Substitutions in a minibinder against a cyanovirin-N domain protein

The target is a cyanovirin-N domain-containing protein from Nostocales.

Target sequence: MCIIFFVKWYKAAISCETGTVIYHPNNSLATCSLAQNVNVQVSSPATGTSNFPCKANSYIFFNEKGQFNSCELSEEIKIRTGNVVETCEAEYKIRVAFSDQGVLSINCSAY

Starting binder: DLDKELHRKGYSGYILSEDDNGNVLLAVIDKKSGKLPLIHVNLKKSDEEIIKEVEKIFEKILKN

This is the structural model for those sequences.
Amino acid sequence: MCIIFFVKWYKAAISCETGTVIYHPNNSLATCSLAQNVNVQVSSPATGTSNFPCKANSYIFFNEKGQFNSCELSEEIKIRTGNVVETCEAEYKIRVAFSDQGVLSINCSAY
Amino acid sequence: DLDKELHRKGYSGYILSEDDNGNVLLAVIDKKSGKLPLIHVNLKKSDEEIIKEVEKIFEKILKN
């Protein structure tokens, strides 16, 4: 049985594995283990739209403002930082940091 | 490197929020038990101090 969440900033329904949901103190979704792969769109005026394919049976995380924070990737993606393009591999952790200005940074990690 | 040290201990760490003073909300998964506490830590502390705090929290959780 799955619990479905609509995430305000990303126009995505996510399906959580039963019993894996954890909330922030303000009752917004903090994390769950995904029942299915999901593509999370993150848009900001400064960076445009980015897509993060998140892997099923892995945890997806959100900050207290309901913004996407991190997941493990279901497939590789390209990350652009200025003129530099980095490949973040499938099953690696992708982390997005936000500021008042939108997306501050995108970080790829094997850990 | 906090992520690396957490990984060595069998954890996975995720910084969910951070203030201007280095206070963060850290989600830590213990891959062995599947437990996932949300922990308030300060990143100005050394990695070793932060990991000791994490280990103490898991000690409490796993005793219950």

None of these binders has been made or tested, and every structure and binding effect described here is a prediction.

Should we expect Ile15 to Leu with Leu16 to Phe to boost binding? In the binder's first strand, Ile15 makes a backbone hydrogen bond to the target's Asn69, and Leu16 rests on its Phe61. No, expect a steep decline. The mutant finds no reliable position on the target. Perhaps the larger ring crowds Phe61, though either substitution could be responsible.

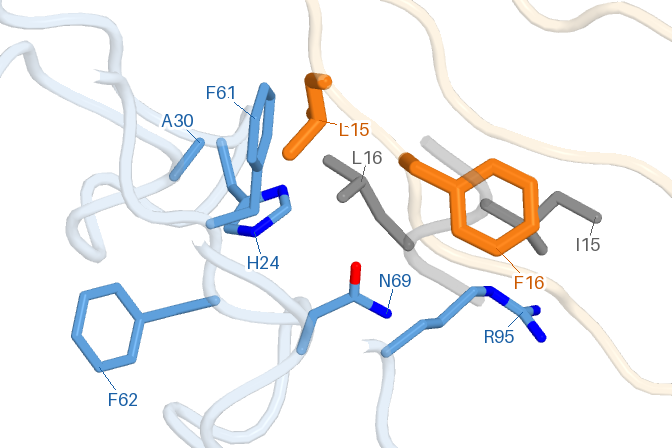
Leu16 to Phe and Ile15 to Leu near the target's Phe61 and Asn69, with old side chains gray, new ones orange and target residues blue. The close-ups each come from a single predicted structure, whose polar contacts are dashed; the text counts only contacts that most of the models share.

Would Ser12 to Arg with Ile57 to Val give us a better binder? Ser12, in the first strand, grazes the target's Tyr111, while Ile57, in the second helix, has no lasting target contact. Yes, a better binder is predicted. Arg12 lies against the target's Glu72 and Tyr111, forms a salt bridge with Glu72, and hydrogen-bonds to the backbone of Ala110 and Tyr111. The binder's Asp3 also gains a salt bridge to the target's Lys93. Arginine's reach and charge probably explain the gain, although Val57 is not tested alone. This mutant becomes the current lead.

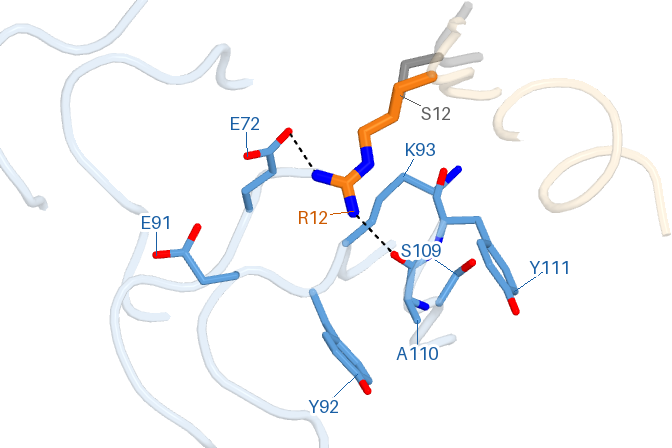
Ser12 to Arg beside the target's Glu72, Ala110 and Tyr111.

Does Tyr14 to Leu with Ile29 to Leu hurt binding? Tyr14, in the first strand, leans on the target's Phe61 and Lys93 and hydrogen-bonds to its Glu72; Ile29, in the second, touches the target's Tyr59. Yes, predicted binding suffers badly, and no convincing complex emerges. Leucine at 14 offers neither a broad ring nor a hydroxyl, which may be the main loss.

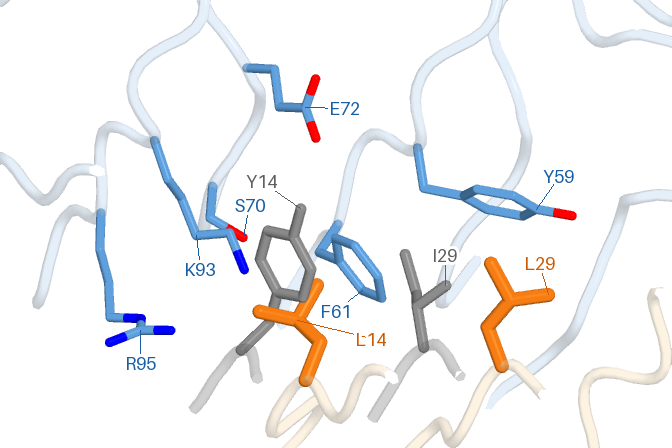
Tyr14 to Leu and Ile29 to Leu with the target's Tyr59, Phe61, Glu72 and Lys93.

Is a boost likely from Lys4 to Met, Arg12 to His and Leu38 to Ala together? Lys4, in the first helix, lies on the target's Tyr111, Arg12 bridges to its Glu72, and Leu38, in the third strand, covers its Ile22. No, expect a sharp drop. The mutant's placement becomes uncertain. Histidine is short and mostly uncharged, and alanine covers little surface, so several contacts may weaken at once.

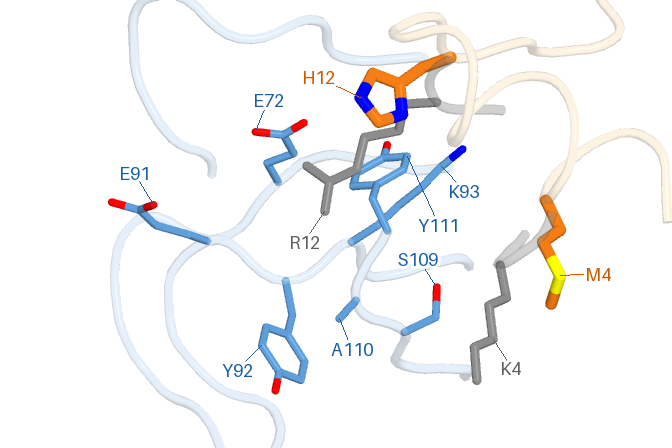
Arg12 to His and Lys4 to Met near the target's Glu72 and Tyr111.

Would ordering Arg12 to Phe with Ile29 to Leu improve on the current lead? Arg12 holds the target's Glu72 and last two residues, and Ile29 meets its Tyr59. No, the prediction is a much worse binder. Phe12 still lies against Glu72 and Tyr111, and Leu29 still meets Tyr59, but the salt bridge and hydrogen bonds from position 12 are gone. Filling the space is apparently not enough.

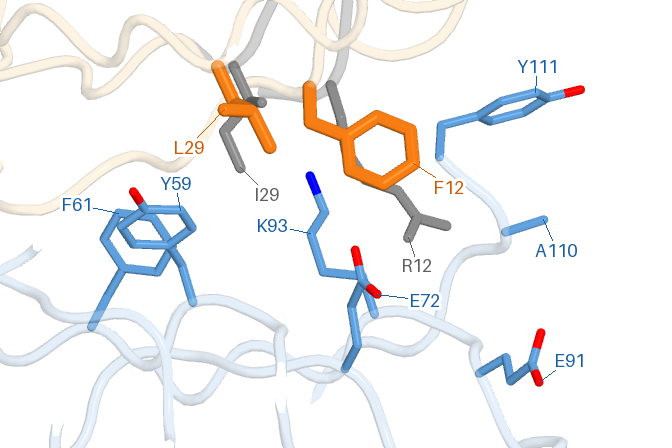
Arg12 to Phe and Ile29 to Leu with the target's Tyr59, Glu72 and Tyr111.

Is there a cost to combining His7 to Tyr, Ile29 to Leu and Asp30 to His? His7, in the first helix, touches the target's Tyr111 and Ile29 its Tyr59, while Asp30, in the second strand, has no regular partner on the target. No, the combination is predicted to help, and all three enter the current lead. Tyr7 and Leu29 keep the same partners, and His30 gains none. A larger ring may suit Tyr111, but the credit cannot be divided. Since Leu29 is tolerated here, its earlier companions, Leu14 and Phe12, look like the costly substitutions.

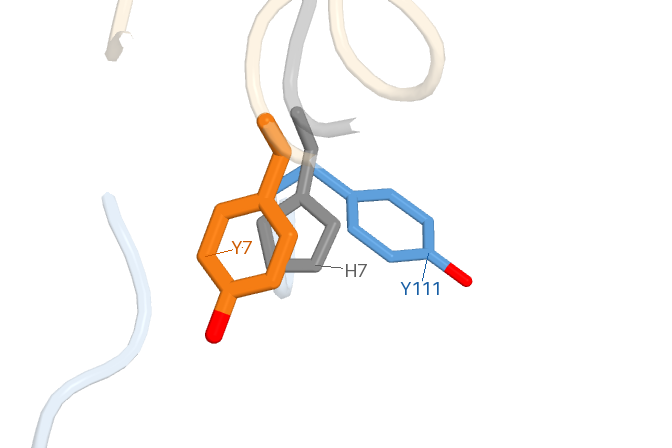
His7 to Tyr beside the target's Tyr111.

Should we expect Arg12 to Tyr with Leu25 to Gln to strengthen binding? Arg12 pairs with the target's Glu72, and Leu25, in the second strand, just brushes the target's His24. No, a large decline is expected, with no dependable bound arrangement. Tyrosine can donate a hydrogen bond but cannot replace the positive charge. A polar residue at 25 might also disturb the binder's fold.

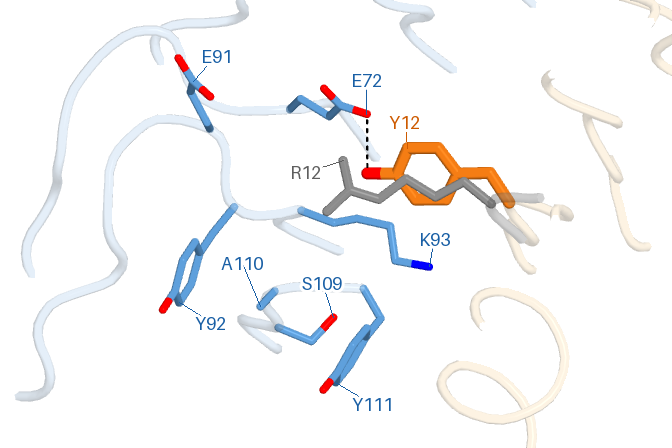
Arg12 to Tyr near the target's Glu72, Ala110 and Tyr111.

Would Tyr7 to Lys with Leu25 to Thr make a better binder? Tyr7 sits against the target's Tyr111, and Leu25 is at the fringe by its His24. No, a far worse one is predicted, and it does not settle on the target. Losing the ring at 7 may matter, as may losing nonpolar bulk at 25.

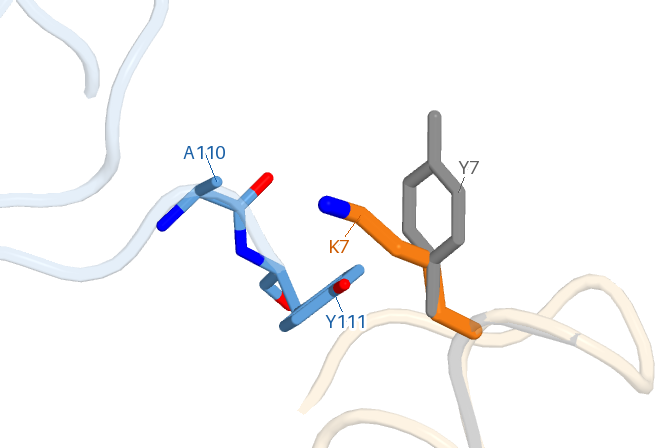
Tyr7 to Lys, laid onto the earlier design's pose, with the target's Ala110 and Tyr111.

Before we order Arg12 to Lys with Ala27 to Glu, do they hurt binding? Arg12 makes its salt bridge and hydrogen bonds, and Ala27, in the second strand, sits against the target's Phe61. Yes, modelled binding suffers heavily, leaving no trustworthy complex. Lysine keeps the charge but lacks arginine's broad hydrogen-bonding group, while glutamate puts a larger, charged side chain by a nonpolar ring. We therefore cannot tell whether lysine alone would serve.

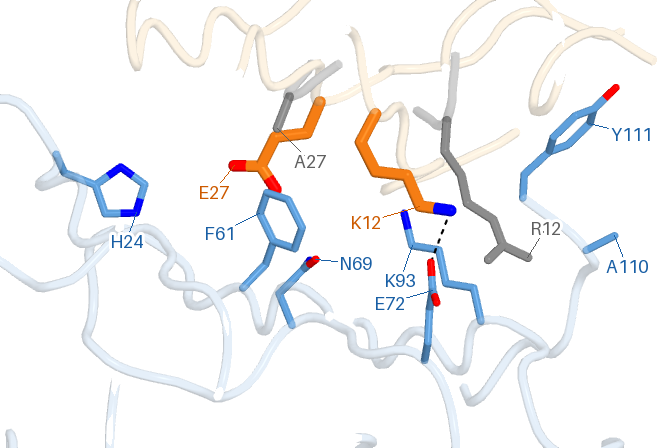
Arg12 to Lys and Ala27 to Glu with the target's Phe61, Glu72 and Tyr111.

Can we expect a boost from Arg12 to Met with Leu29 to Met? Arg12 spans the target's Glu72 and Tyr111, and Leu29 touches its Tyr59. No, expect binding to fall a long way. The mutant has no clear docking position. Methionine is long and flexible like arginine but makes no salt bridge, a plausible cause alongside any effect at 29.

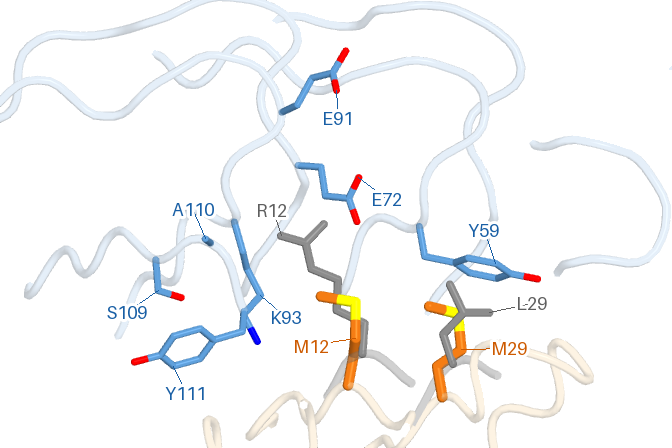
Arg12 to Met and Leu29 to Met with the target's Tyr59, Glu72 and Tyr111.

Would ordering Asp3 to Glu, Tyr14 to Ala and Leu16 to Ala get us a better binder? Asp3, in the first helix, pairs with the target's Lys93. Tyr14 touches the target's Phe61, Lys93 and Glu72, and Leu16 rests on Phe61 while its backbone bonds to Asn69. No, the computed binder is much worse, with no credible placement. Glutamate preserves the charge, so the likelier trouble is that the alanines leave Phe61 poorly covered.

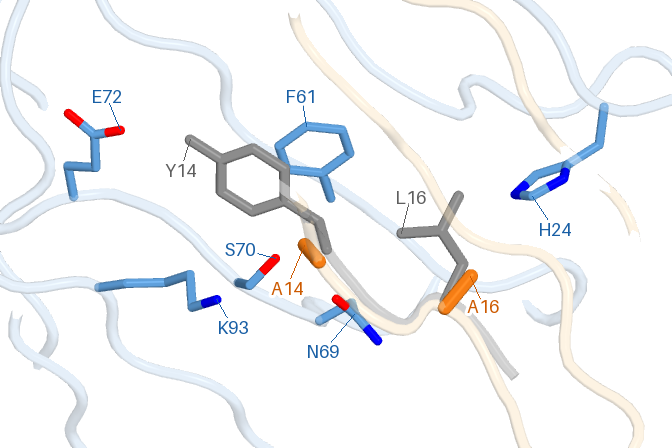
Tyr14 to Ala and Leu16 to Ala, laid onto the earlier design's pose, with the target's Phe61, Glu72 and Lys93.

Does binding suffer with Tyr7 to Trp, Arg12 to Val and Glu18 to Phe? Tyr7 and Arg12 both touch the target's Tyr111, Arg12 also holds its Glu72, and Glu18, in the first strand, skims its Arg95. Yes, the predicted loss is severe, and the complex is left unresolved. Valine can make none of arginine's polar side-chain contacts, which could mask whatever the new rings do.

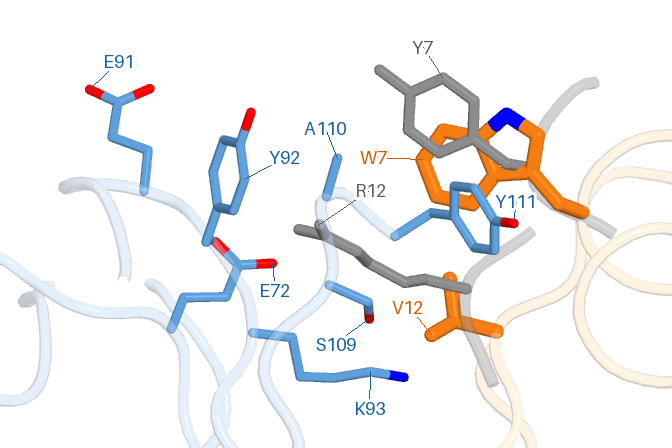
Arg12 to Val and Tyr7 to Trp near the target's Glu72 and Tyr111.

Should Asp20 to Lys, Leu36 to Pro and Ile39 to Met boost binding? Leu36, in a loop, nestles against the target's Ile22, Tyr59 and Phe61. Asp20, in another loop, and Ile39, in the third strand, make no lasting target contact. No, expect about the same binding, so the current lead stays. Pro36 keeps leucine's partners, presumably because its ring is also nonpolar, and Lys20 and Met39 stay off the interface. The binder's Tyr14 now touches the target's Ser70, and its Lys35 the target's Thr20 and Ile22, without evident benefit.

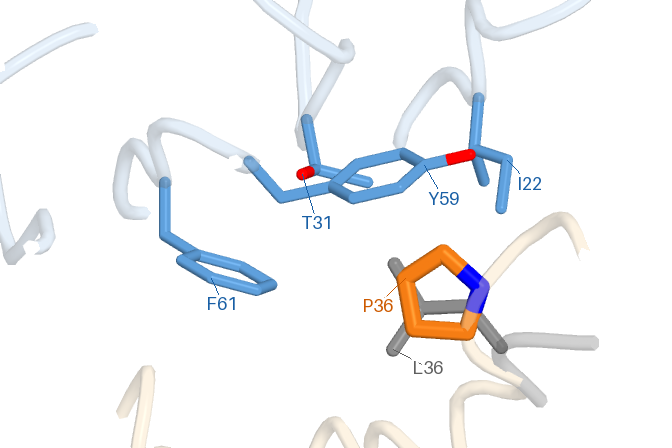
Leu36 to Pro among the target's Ile22, Thr31, Tyr59 and Phe61.

Would Ile15 to Trp with Leu36 to Asn give a better binder than we have now? Ile15 lies along the target's Arg95 and makes backbone hydrogen bonds to it and Asn69, while Leu36 covers the target's Ile22, Tyr59 and Phe61. No, a much worse binder is predicted. Trp15 keeps the Asn69 bond but loses Arg95, and Asn36 loses Ile22. New contacts from the binder's Tyr14 to the target's Ser70, and from Leu16 to Asn69, do not compensate. Tryptophan may be too bulky for its site, and asparagine too polar for its own.

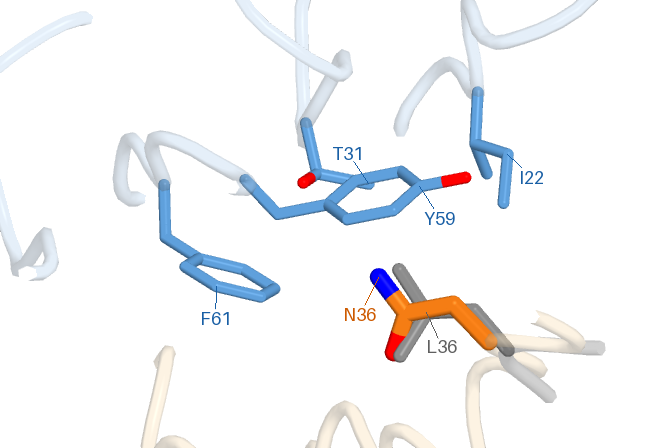
Leu36 to Asn among the target's Ile22, Thr31, Tyr59 and Phe61.

Do Val24 to Ala and Ile39 to Met hurt binding? They sit in the binder's second and third strands, and neither residue consistently touches the target. No, they are predicted to help, and both join the current lead. The new side chains also stay clear of the target, so contacts do not explain the gain. An effect on the binder's own packing is possible.

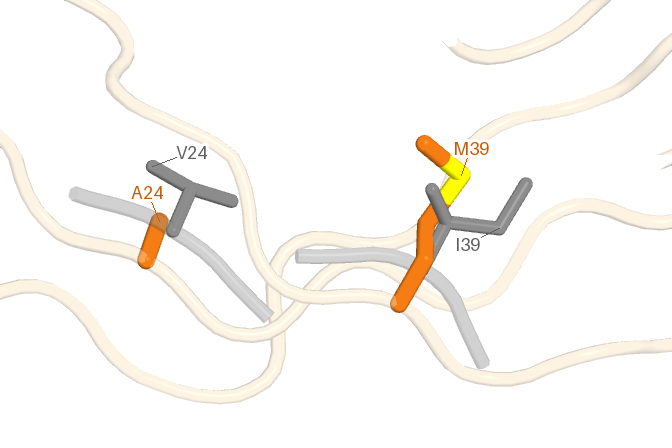
Val24 to Ala and Ile39 to Met, with no target residue close enough to be drawn.

Should we expect a gain from Arg12 to Ser, Ile15 to Val and Leu25 to Asp? Arg12 holds the target's Glu72, Ala110 and Tyr111, Ile15 engages its Asn69 and Arg95, and Leu25 grazes its His24. No, expect a large decline. Ser12 trades arginine's contacts for a hydrogen bond to the target's Lys93, Val15 loses Arg95, and Asp25 comes near the target's Glu64, a like charge. The links from the binder's Asp3 to Lys93 and Tyr14 to Glu72 also vanish. The polar network seems to unravel, with repulsion perhaps adding to the damage.

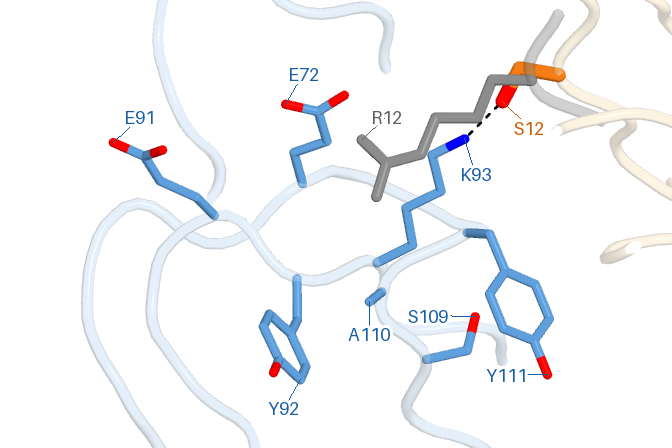
Arg12 to Ser near the target's Glu72, Lys93 and Tyr111.

Would ordering Leu36 to Gln with Leu38 to Val yield a better binder? Both leucines touch the target's Ile22, and Leu36 also meets its Tyr59 and Phe61. No, the prediction is a far worse binder with no secure place on the target. A polar amide and a shortened side chain probably cover this nonpolar patch poorly.

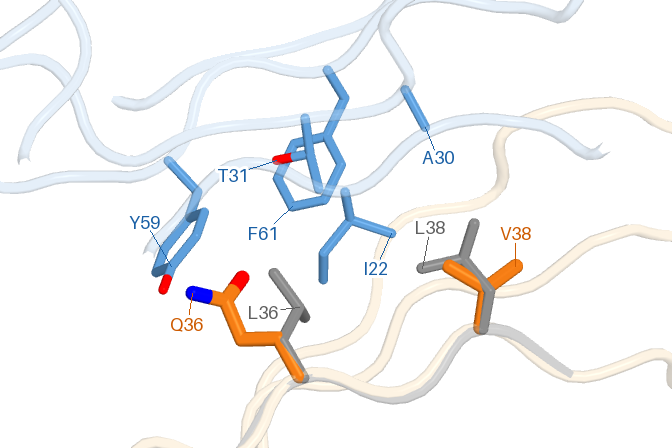
Leu36 to Gln and Leu38 to Val, laid onto the earlier design's pose, with the target's Ile22, Tyr59 and Phe61.

The best design overall carries His7 to Tyr, Ser12 to Arg, Val24 to Ala, Ile29 to Leu, Asp30 to His, Ile39 to Met and Ile57 to Val. It is predicted to bind far better than the start, with a confidently modelled interface.

Final binder: DLDKELYRKGYRGYILSEDDNGNALLAVLHKKSGKLPLMHVNLKKSDEEIIKEVEKVFEKILKN

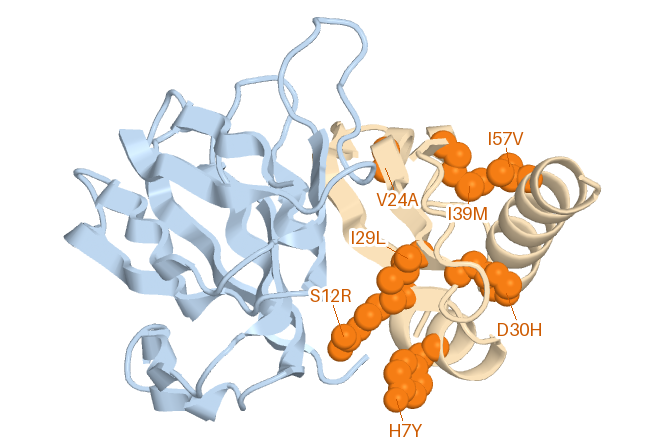
The whole final complex, with the target pale blue, the binder pale orange and the side chains that differ from the start as orange spheres.

What, then, does this target want? The predictions favor a binder strand whose backbone, from Gly13 to Leu16, hydrogen-bonds to the target's Lys93, Asn69 and Arg95. Along it, they favor arginine at 12 for the target's Glu72 and chain end, tyrosine at 14 for Phe61, Lys93 and Glu72, and isoleucine at 15 against Arg95. From the first helix, an acidic Asp3 complements the target's Lys93, while Lys4 and an aromatic residue at 7 lie on its Tyr111.

Over the target's Ile22, Tyr59 and Phe61, the predictions favor nonpolar side chains: leucine at binder positions 16 and 38, a small alanine at 27, and leucine or possibly proline at 36. They weigh against replacing Arg12, Ile15 or Leu25, shrinking Tyr14, resizing Leu16, shortening Leu38, or putting polar groups at 27 and 36. Because every mutant combines substitutions, these preferences are inferences, best supported at position 12, where every mutant that gives up arginine is predicted to bind far worse.